# Fitting a minibinder to a Leptospira UTRA domain protein

The target, a UTRA domain-containing protein from Leptospira (possibly a single domain of it): MGHLVEGSTFSIHDSHSEYESLVNPGEEFEFHPWLASRIRDRIGMPDSILRLQEISCDEASCPVTETRVEVLRGQTLEPLYLFRFGRRKEQISKLDFQLSFERQKKLS

The starting minibinder, 72 residues long: QYLSRDEAYEILQDMVEEVLMQVSSEKYPNKSWKVYHEAFRKIKAAGPEERRRILEEAEKKFEEVLEEARAQ

A model of the two together, with the target as the first chain:
Amino acid sequence: MGHLVEGSTFSIHDSHSEYESLVNPGEEFEFHPWLASRIRDRIGMPDSILRLQEISCDEASCPVTETRVEVLRGQTLEPLYLFRFGRRKEQISKLDFQLSFERQKKLS
Amino acid sequence: QYLSRDEAYEILQDMVEEVLMQVSSEKYPNKSWKVYHEAFRKIKAAGPEERRRILEEAEKKFEEVLEEARAQ
């Protein structure tokens, strides 16, 4: 139990997620001032809650980090869509968004 | 003269997107994102009077990344 679990922005360490951020309608993610609003606009769900997770496949042995954004129905938190980015959360470009949007998964 | 935080973020985003389109798939994307996030954090902390200067500094650093990439 390192200092990473002392109520920092790090969640409890597991093999899949090293970061989680959840934003309510009208809020933006910390690292990209445009991403949440663009997702909401393109999916047509302005009232959605978005959950961003950064996932590494295996510790330092995996050179690829994936950022996932789930679109949640506001009142129920039912996951409706999944956007996947083959980038760290700090490095998502608008082109990355366009590619992710073309490949997003409807979850329900 | 003065930029809102959102306007400055949009300009900064356009800068990094432009640079990323011009550099190869080598080490220079990481250098570009480092410039972006340094400026992003400064803009987050800055008042409206400072944001244009921060963007001008970022633009110069992005130009340096491009020049380095071209000289390879």
């Amino acid at each position: 139990m390192g200092h990473l679990v002392e109520g920092s922005t790090f969640s409890i360490h597991d093999s899949h997620s090293e970061y989680e951020s959840l934003v309510n309608p009208g809020e933006e993610f910390e690292f990209h001032p445009w991403l949440a609003s663009r997702i909401r606009d393109r999916i047509g769900m302005p009232d959605s809650i978005l959950r961003l997770q950064e996932i590494s496949c295996d510790e330092a042995s995996c050179p690829v980090t994936e950022t996932r954004v789930e679109v949640l129905r506001g009142q129920t938190l039912e996951p409706l869509y999944l956007f996947r980015f083959g980038r760290r959360k700090e490095q998502i470009s608008k082109l990355d968004f366009q590619l992710s949007f073309e490949r997003q998964k409807k979850l329900s | 003269q003065y930029l809102s935080r959102d306007e400055a973020y949009e300009i900064l985003q356009d800068m990094v997107e432009e640079v990323l389109m011009q550099v190869s798939s080598e080490k220079y994307p990481n250098k570009s994102w480092k410039v972006y996030h340094e400026a992003f954090r400064k803009i987050k902390a800055a008042g409206p009077e400072e944001r244009r200067r921060i963007l001008e500094e970022a633009e110069k650093k992005f130009e340096e990344v491009l020049e380095e990439a071209r000289a390879q």

The site brought together two stretches of the target. One ran from Glu28 through a loop carrying Phe31, His32 and Pro33 into a helix with Trp34 and Arg38. The other ran from Arg87 through loop residues Glu90, Gln91, Ile92 and Ser93 to the helical Lys94, Leu95 and Asp96.

All structures and changes in binding here were computed, not measured. Each mutant was made from the running best, initially the starting design, and every mutation was in the binder.

## The binder's first two helices

The first mutant changed valine 16 to leucine and glutamate 17 to aspartate, both in helix 1. It scored below the starting design. Neither could be placed reliably on the target, so no contacts explained the difference.

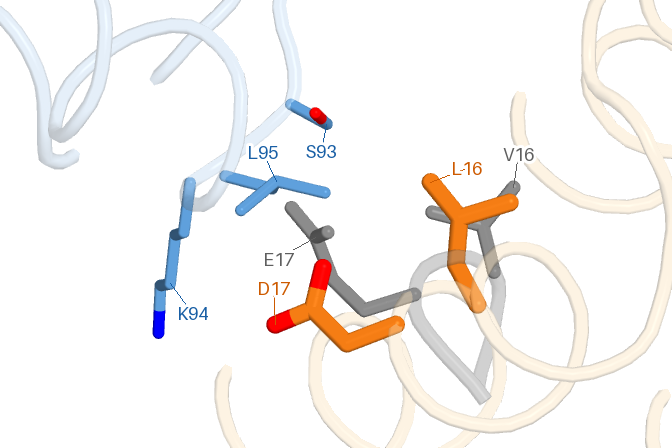
Valine 16 to leucine and glutamate 17 to aspartate near target Ser93, Lys94 and Leu95, with old side chains gray, new ones orange and target residues blue. Throughout, dashed lines are the polar contacts of just the one model drawn; some don't hold up in repeat predictions, and the text doesn't count them.

Next, glutamine 13 to leucine and glutamate 17 to aspartate were combined with phenylalanine 40 to valine in helix 2. Predicted affinity decreased, again without a dependable pose to interpret.

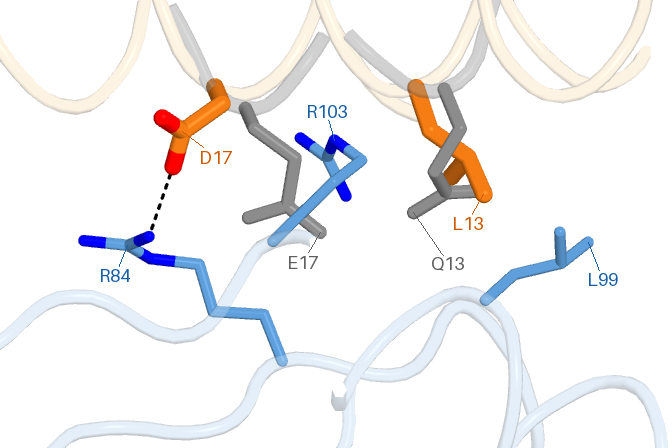
Glutamine 13 to leucine and glutamate 17 to aspartate near target Arg84, Leu99 and Arg103, with the old binder overlaid on the new pose.

Glutamine 13 to leucine, proline 29 to arginine and phenylalanine 40 to valine were together predicted to strengthen binding greatly, and this mutant became the running best. A clear pose emerged, with binder Leu13 against target Trp34 and Lys94, and binder Val40 against target Pro33. Binder Arg29 sat near the target's Arg87, despite their shared positive charge. Burying nonpolar surface may have helped, as may removing a proline from helix 2, but no mutation could be credited alone.

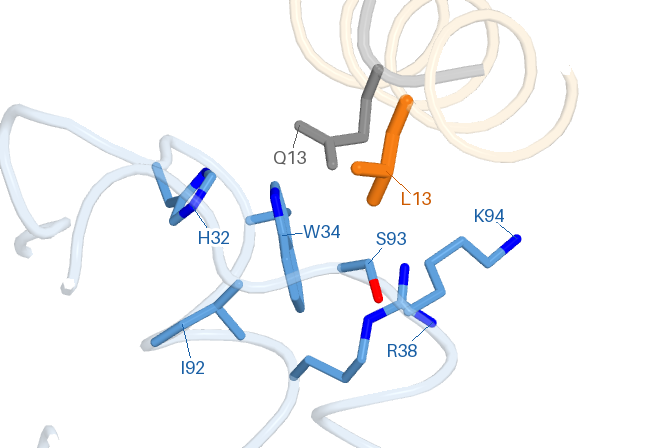
Glutamine 13 to leucine among target residues including Trp34, Arg38 and Lys94.

## Helix 2 and the target's loops

Changing asparagine 30 to histidine, tryptophan 33 to histidine and histidine 37 to valine made predicted binding far weaker. Binder Asn30 had hydrogen-bonded to target Gln91, while binder Trp33 had covered target His32, Gln91, Ile92 and Ser93. Binder His37 had hydrogen-bonded to the backbone of target Phe31 and Glu90, which a valine side chain cannot do. With this whole face altered, the pose became uncertain.

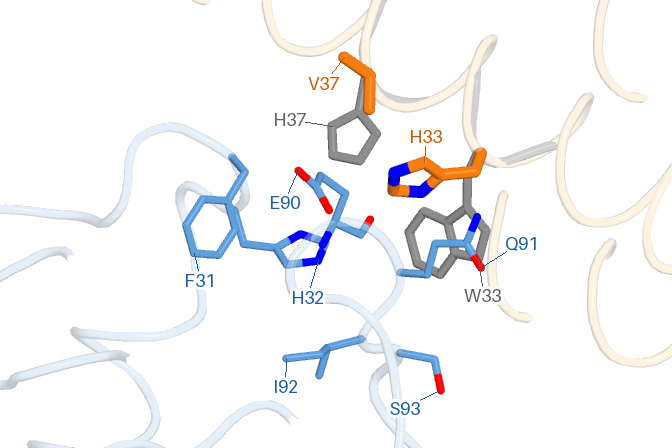
Tryptophan 33 to histidine and histidine 37 to valine, overlaid on the earlier pose near target Phe31, His32 and Glu90 through Ser93.

The mutant pairing leucine 13 to methionine with tryptophan 33 to leucine scored far below the running best. It had no reliable placement, although both replacements were hydrophobic. Leucine may have been too small to replace a ring spanning both target loops, or flexible methionine may have fitted target Trp34 less well.

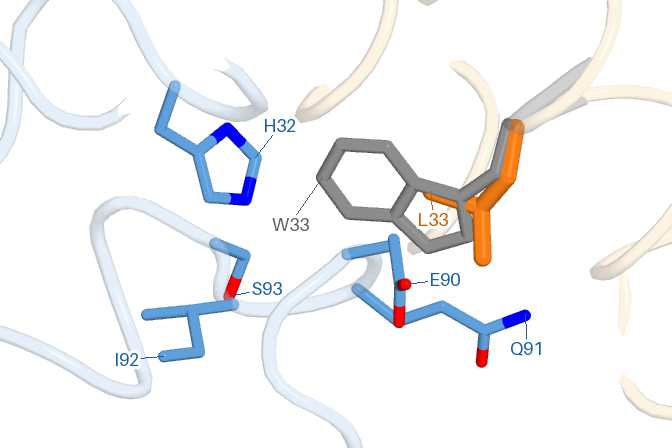
Tryptophan 33 to leucine, overlaid on the earlier pose near target His32 and Glu90 through Ser93.

## Around target Lys94

Glutamate 17 to aspartate, made alone, increased predicted affinity and was carried forward. Both acids rested against target Lys94 and hydrogen-bonded to the backbone of Lys94 and Leu95. Elsewhere, binder Tyr36 gained a hydrogen bond to target His32, binder Trp33 lost contact with that histidine, and binder His37 lost its bond to the backbone of target Phe31. The shorter acid may have seated the binder a little differently, a benefit that was not apparent in the earlier combinations.

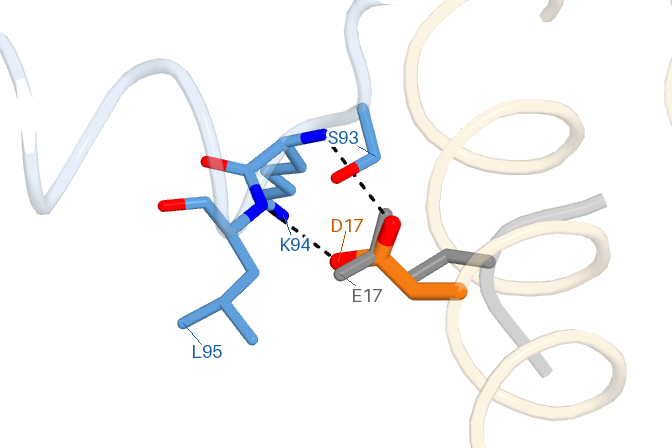
Glutamate 17 to aspartate beside target Ser93, Lys94 and Leu95.

Leucine 13 to isoleucine, tryptophan 33 to lysine and lysine 44 to arginine were jointly expected to reduce affinity sharply. The old side chains had touched target Trp34, the Gln91 to Ser93 loop and Pro33, respectively, and the mutant had no settled pose. Trading a broad ring for a charged chain was a plausible cause, though the subtler swaps could also have mattered.

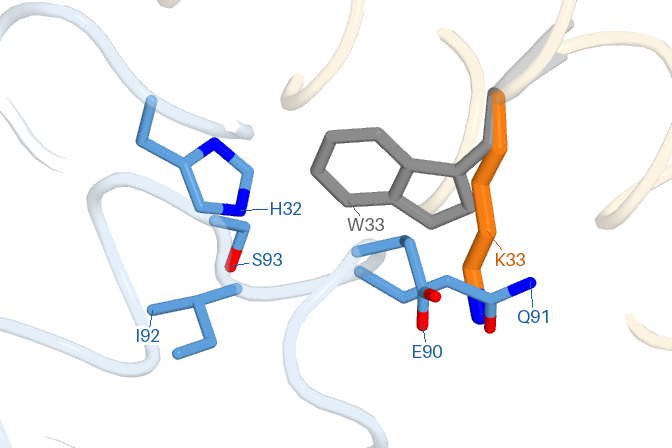
Tryptophan 33 to lysine, overlaid on the earlier pose near target His32 and Glu90 through Ser93.

With aspartate 14 to tyrosine and arginine 29 to glutamate, predicted binding was much weaker. Binder Asp14 had formed a salt bridge with target Lys94, which neutral tyrosine could not replace. Glutamate might have seemed a better neighbour for target Arg87, but the mutant had no trustworthy pose in which to check that pairing.

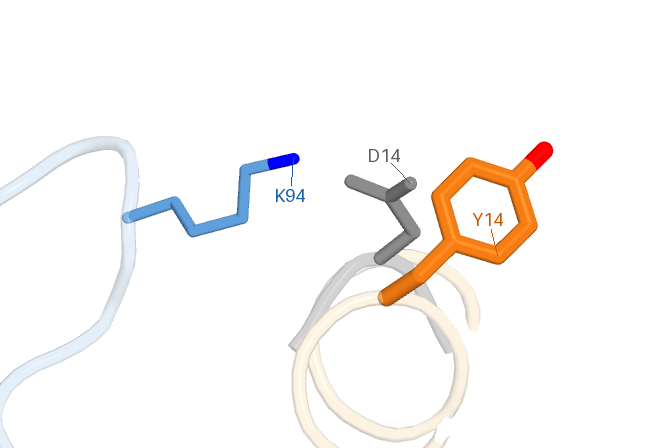
Aspartate 14 to tyrosine beside target Lys94.

## The Gln91 loop and the Trp34 patch

Asparagine 30 to aspartate together with tryptophan 33 to phenylalanine scored far above the running best and replaced it. Binder Asp30 kept the hydrogen bond to target Gln91, and the smaller ring still lay across target Gln91, Ile92 and Ser93. Binder Arg29 now leaned on target Arg87 and hydrogen-bonded to the side chain and backbone of Gln91, while binder Asp17 let go of target Lys94. Helix 2 may have settled more snugly onto the loop, through either mutation or both.

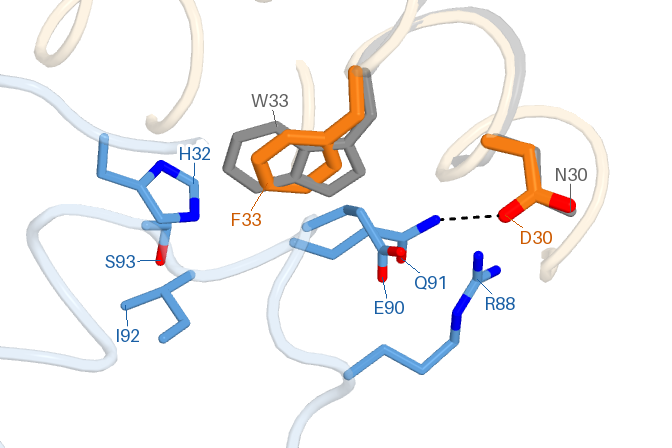
Asparagine 30 to aspartate and tryptophan 33 to phenylalanine near target His32, Arg88 and Glu90 through Ser93.

Glutamate 10 to tryptophan with tyrosine 36 to methionine greatly decreased predicted affinity. Binder Trp10 lay against target Trp34, Arg38 and Lys94, but gave up glutamate's salt bridges to Arg38 and Lys94. Binder Met36 found no lasting contact, whereas tyrosine had hydrogen-bonded to target His32 and Trp34. The added bulk apparently could not repay these polar losses.

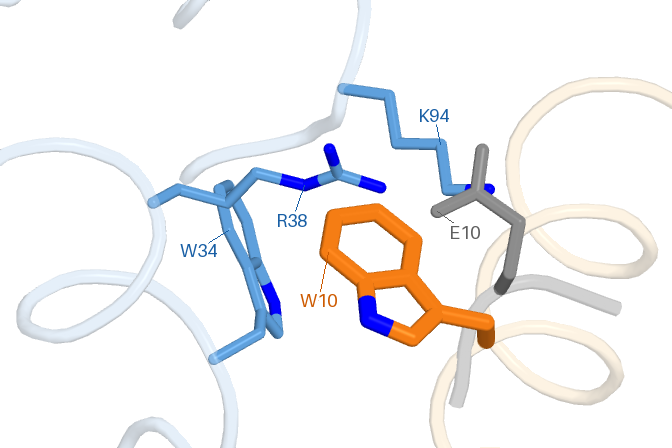
Glutamate 10 to tryptophan beside target Trp34, Arg38 and Lys94.

Another mutant combined aspartate 17 to glutamate, arginine 29 to tyrosine and phenylalanine 33 to tryptophan. It was predicted to weaken binding substantially. Binder Glu17 bonded to target Ser93 and the Lys94 backbone instead of Leu95. Binder Tyr29 hydrogen-bonded to target Arg87 but lacked arginine's bonds to Gln91 and its salt bridge to Asp96. Binder Trp33 reached target His32 while binder Tyr36 lost it, suggesting that the rings competed for space.

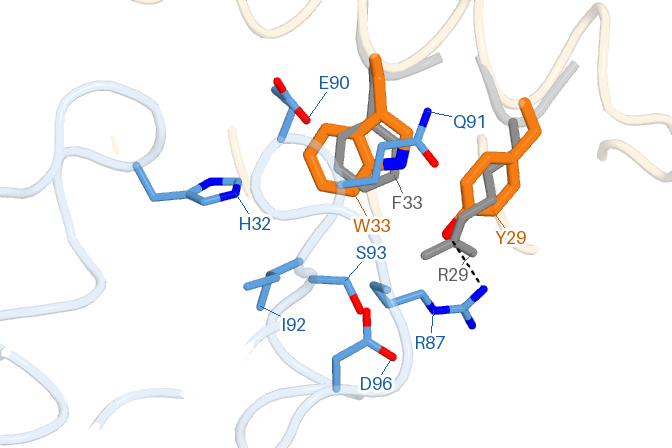
Arginine 29 to tyrosine and phenylalanine 33 to tryptophan among target residues including His32, Arg87, Gln91 and Asp96.

Glutamate 10 to arginine, valine 16 to lysine and tyrosine 36 to arginine left predicted binding far weaker. The pose was no longer dependable. Binder Val16 had only grazed target Ser93, but the other mutations removed the tyrosine ring and reversed a charge facing target Arg38 and Lys94. Repulsion from that basic patch probably contributed.

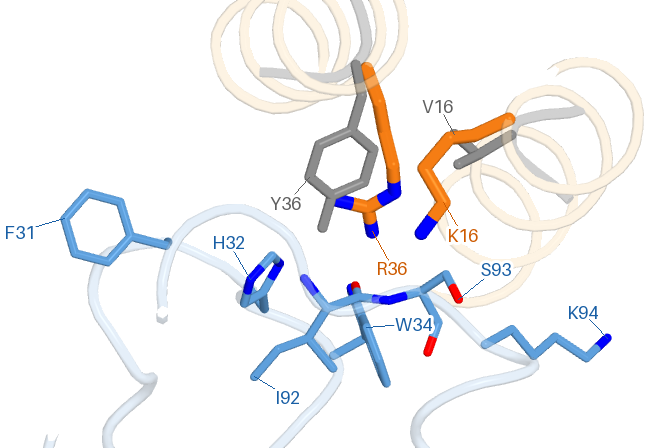
Valine 16 to lysine and tyrosine 36 to arginine, overlaid on the earlier pose near target His32, Trp34, Ser93 and Lys94.

On its own, arginine 29 to isoleucine left predicted affinity about the same, so the running best kept arginine. Isoleucine merely brushed target Gln91, giving up the hydrogen bonds there and the salt bridge to target Asp96, and binder Phe33 lost touch with target Ser93. Relief from repulsion by target Arg87 may have offset those losses.

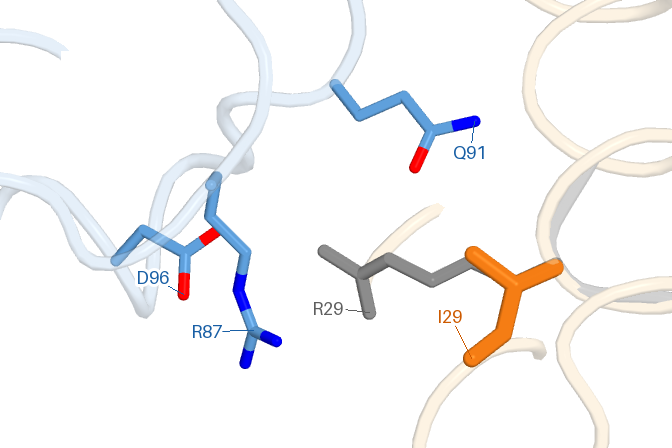
Arginine 29 to isoleucine near target Arg87, Gln91 and Asp96.

Aspartate 30 to lysine was expected to reduce affinity greatly. The hydrogen bond to target Gln91 disappeared, lysine found no steady partner, and the binder shifted. A long, positive side chain may have been poorly suited to a target loop carrying Arg87 and Arg88.

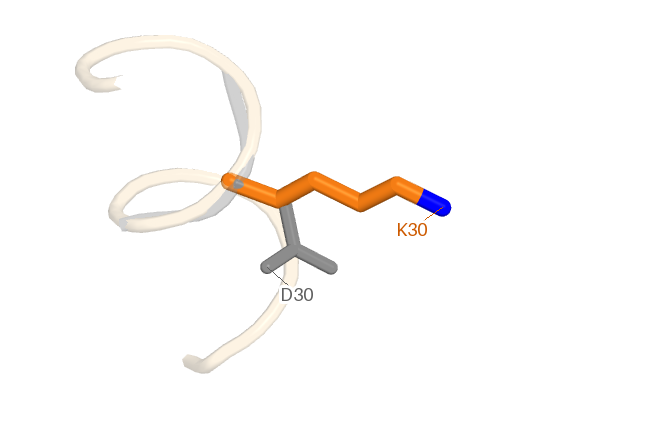
Aspartate 30 to lysine, with the old binder overlaid on the new pose and no target residue near enough to draw.

## From target His32 across to Leu95

The leucine 13 to lysine mutant scored far below the running best. Leucine had nestled against target Trp34 and Lys94, and without it the binder could not be placed with confidence. Keeping the old pose would probably have meant partly burying a positive charge beside another.

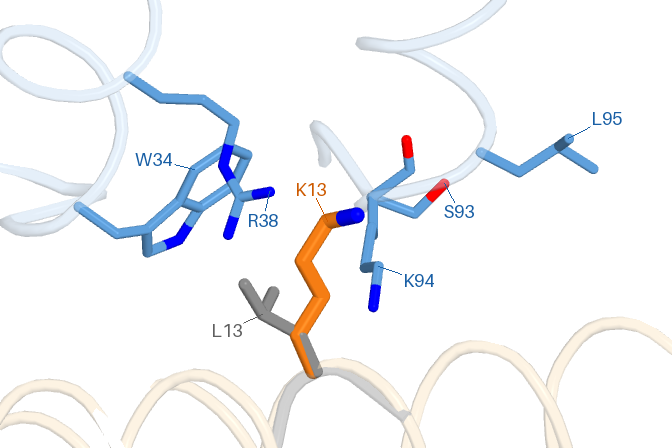
Leucine 13 to lysine, overlaid on the earlier pose near target Trp34, Arg38 and Lys94.

Tyrosine 36 to methionine, this time alone, decreased predicted affinity steeply. Methionine touched target Pro33 but replaced neither the ring's contact with His32 nor its hydrogen bonds to His32 and Trp34. Binder Tyr9 also parted from target Pro33, and binder His37 from target Phe31, suggesting that Tyr36 had helped seat the surrounding interface.

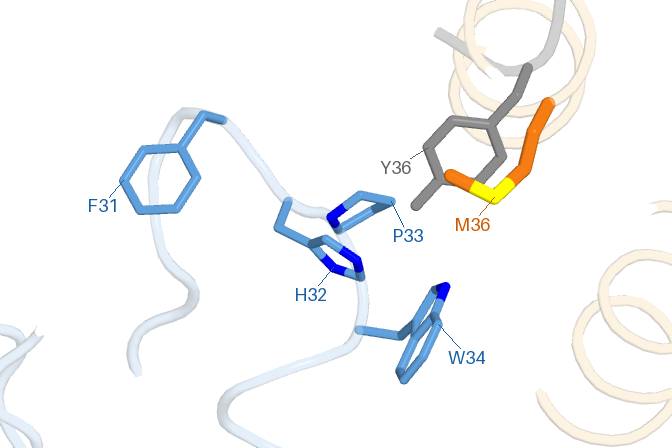
Tyrosine 36 to methionine beside target Phe31, His32, Pro33 and Trp34.

Glutamate 10 to aspartate, aspartate 17 to lysine and aspartate 30 to asparagine were together predicted to weaken binding greatly. No reliable pose remained. Lysine could not accept the hydrogen bond that binder Asp17 had made with the backbone of target Leu95. The shorter acid at binder position 10 may also have struggled to reach its salt-bridge partners, and position 30 lost its charge, so the cause was unresolved.

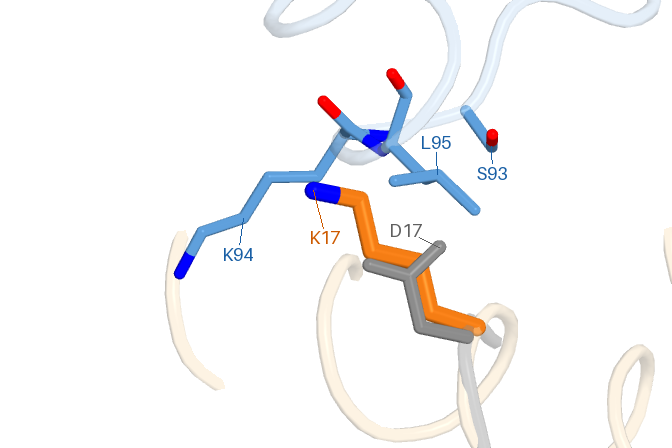
Aspartate 17 to lysine, overlaid on the earlier pose near target Ser93, Lys94 and Leu95.

## The whole interface

The best design overall carried glutamine 13 to leucine, glutamate 17 to aspartate, proline 29 to arginine, asparagine 30 to aspartate, tryptophan 33 to phenylalanine and phenylalanine 40 to valine. It scored far above the start, with a confidently modelled interface.

Its sequence: QYLSRDEAYEILLDMVDEVLMQVSSEKYRDKSFKVYHEAVRKIKAAGPEERRRILEEAEKKFEEVLEEARAQ

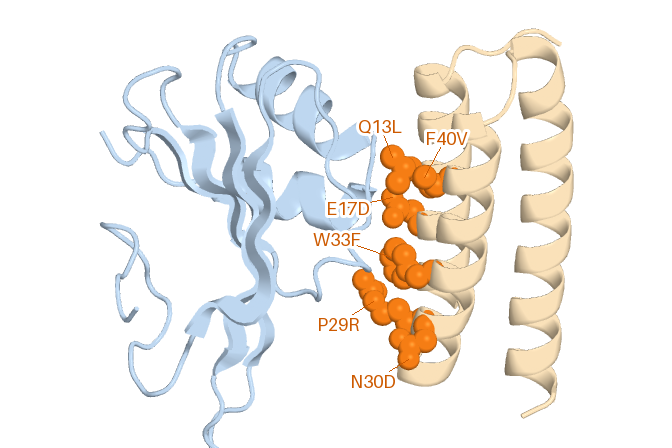
The final complex, with the target pale blue, the binder pale orange and side chains that differ from the start as orange spheres.

On binder helix 1, the predictions favored a nonpolar Leu13 against target Trp34 and Lys94, flanked by acids. Binder Glu10 paired with target Arg38 and Lys94, binder Asp14 with Lys94, and the short Asp17 with the target backbone at Leu95. Binder Arg5, paired with target Glu28, and binder Tyr9, against Pro33 and Trp34, were never varied.

On helix 2, they favored aspartate at position 30 together with phenylalanine at 33 along the target's Gln91 loop, and a hydrogen-bonding ring, tyrosine, at 36. Binder His37 bridged target Phe31 and Glu90, while binder Val40 and Lys44 covered target Pro33, though none of these was tested alone. Position 29 accepted either arginine or isoleucine.

The predictions argued most directly against lysine at binder positions 13 and 30 and methionine at 36. Combined mutants also cautioned against giving up the acids of helix 1 or placing histidine, leucine or lysine at position 33.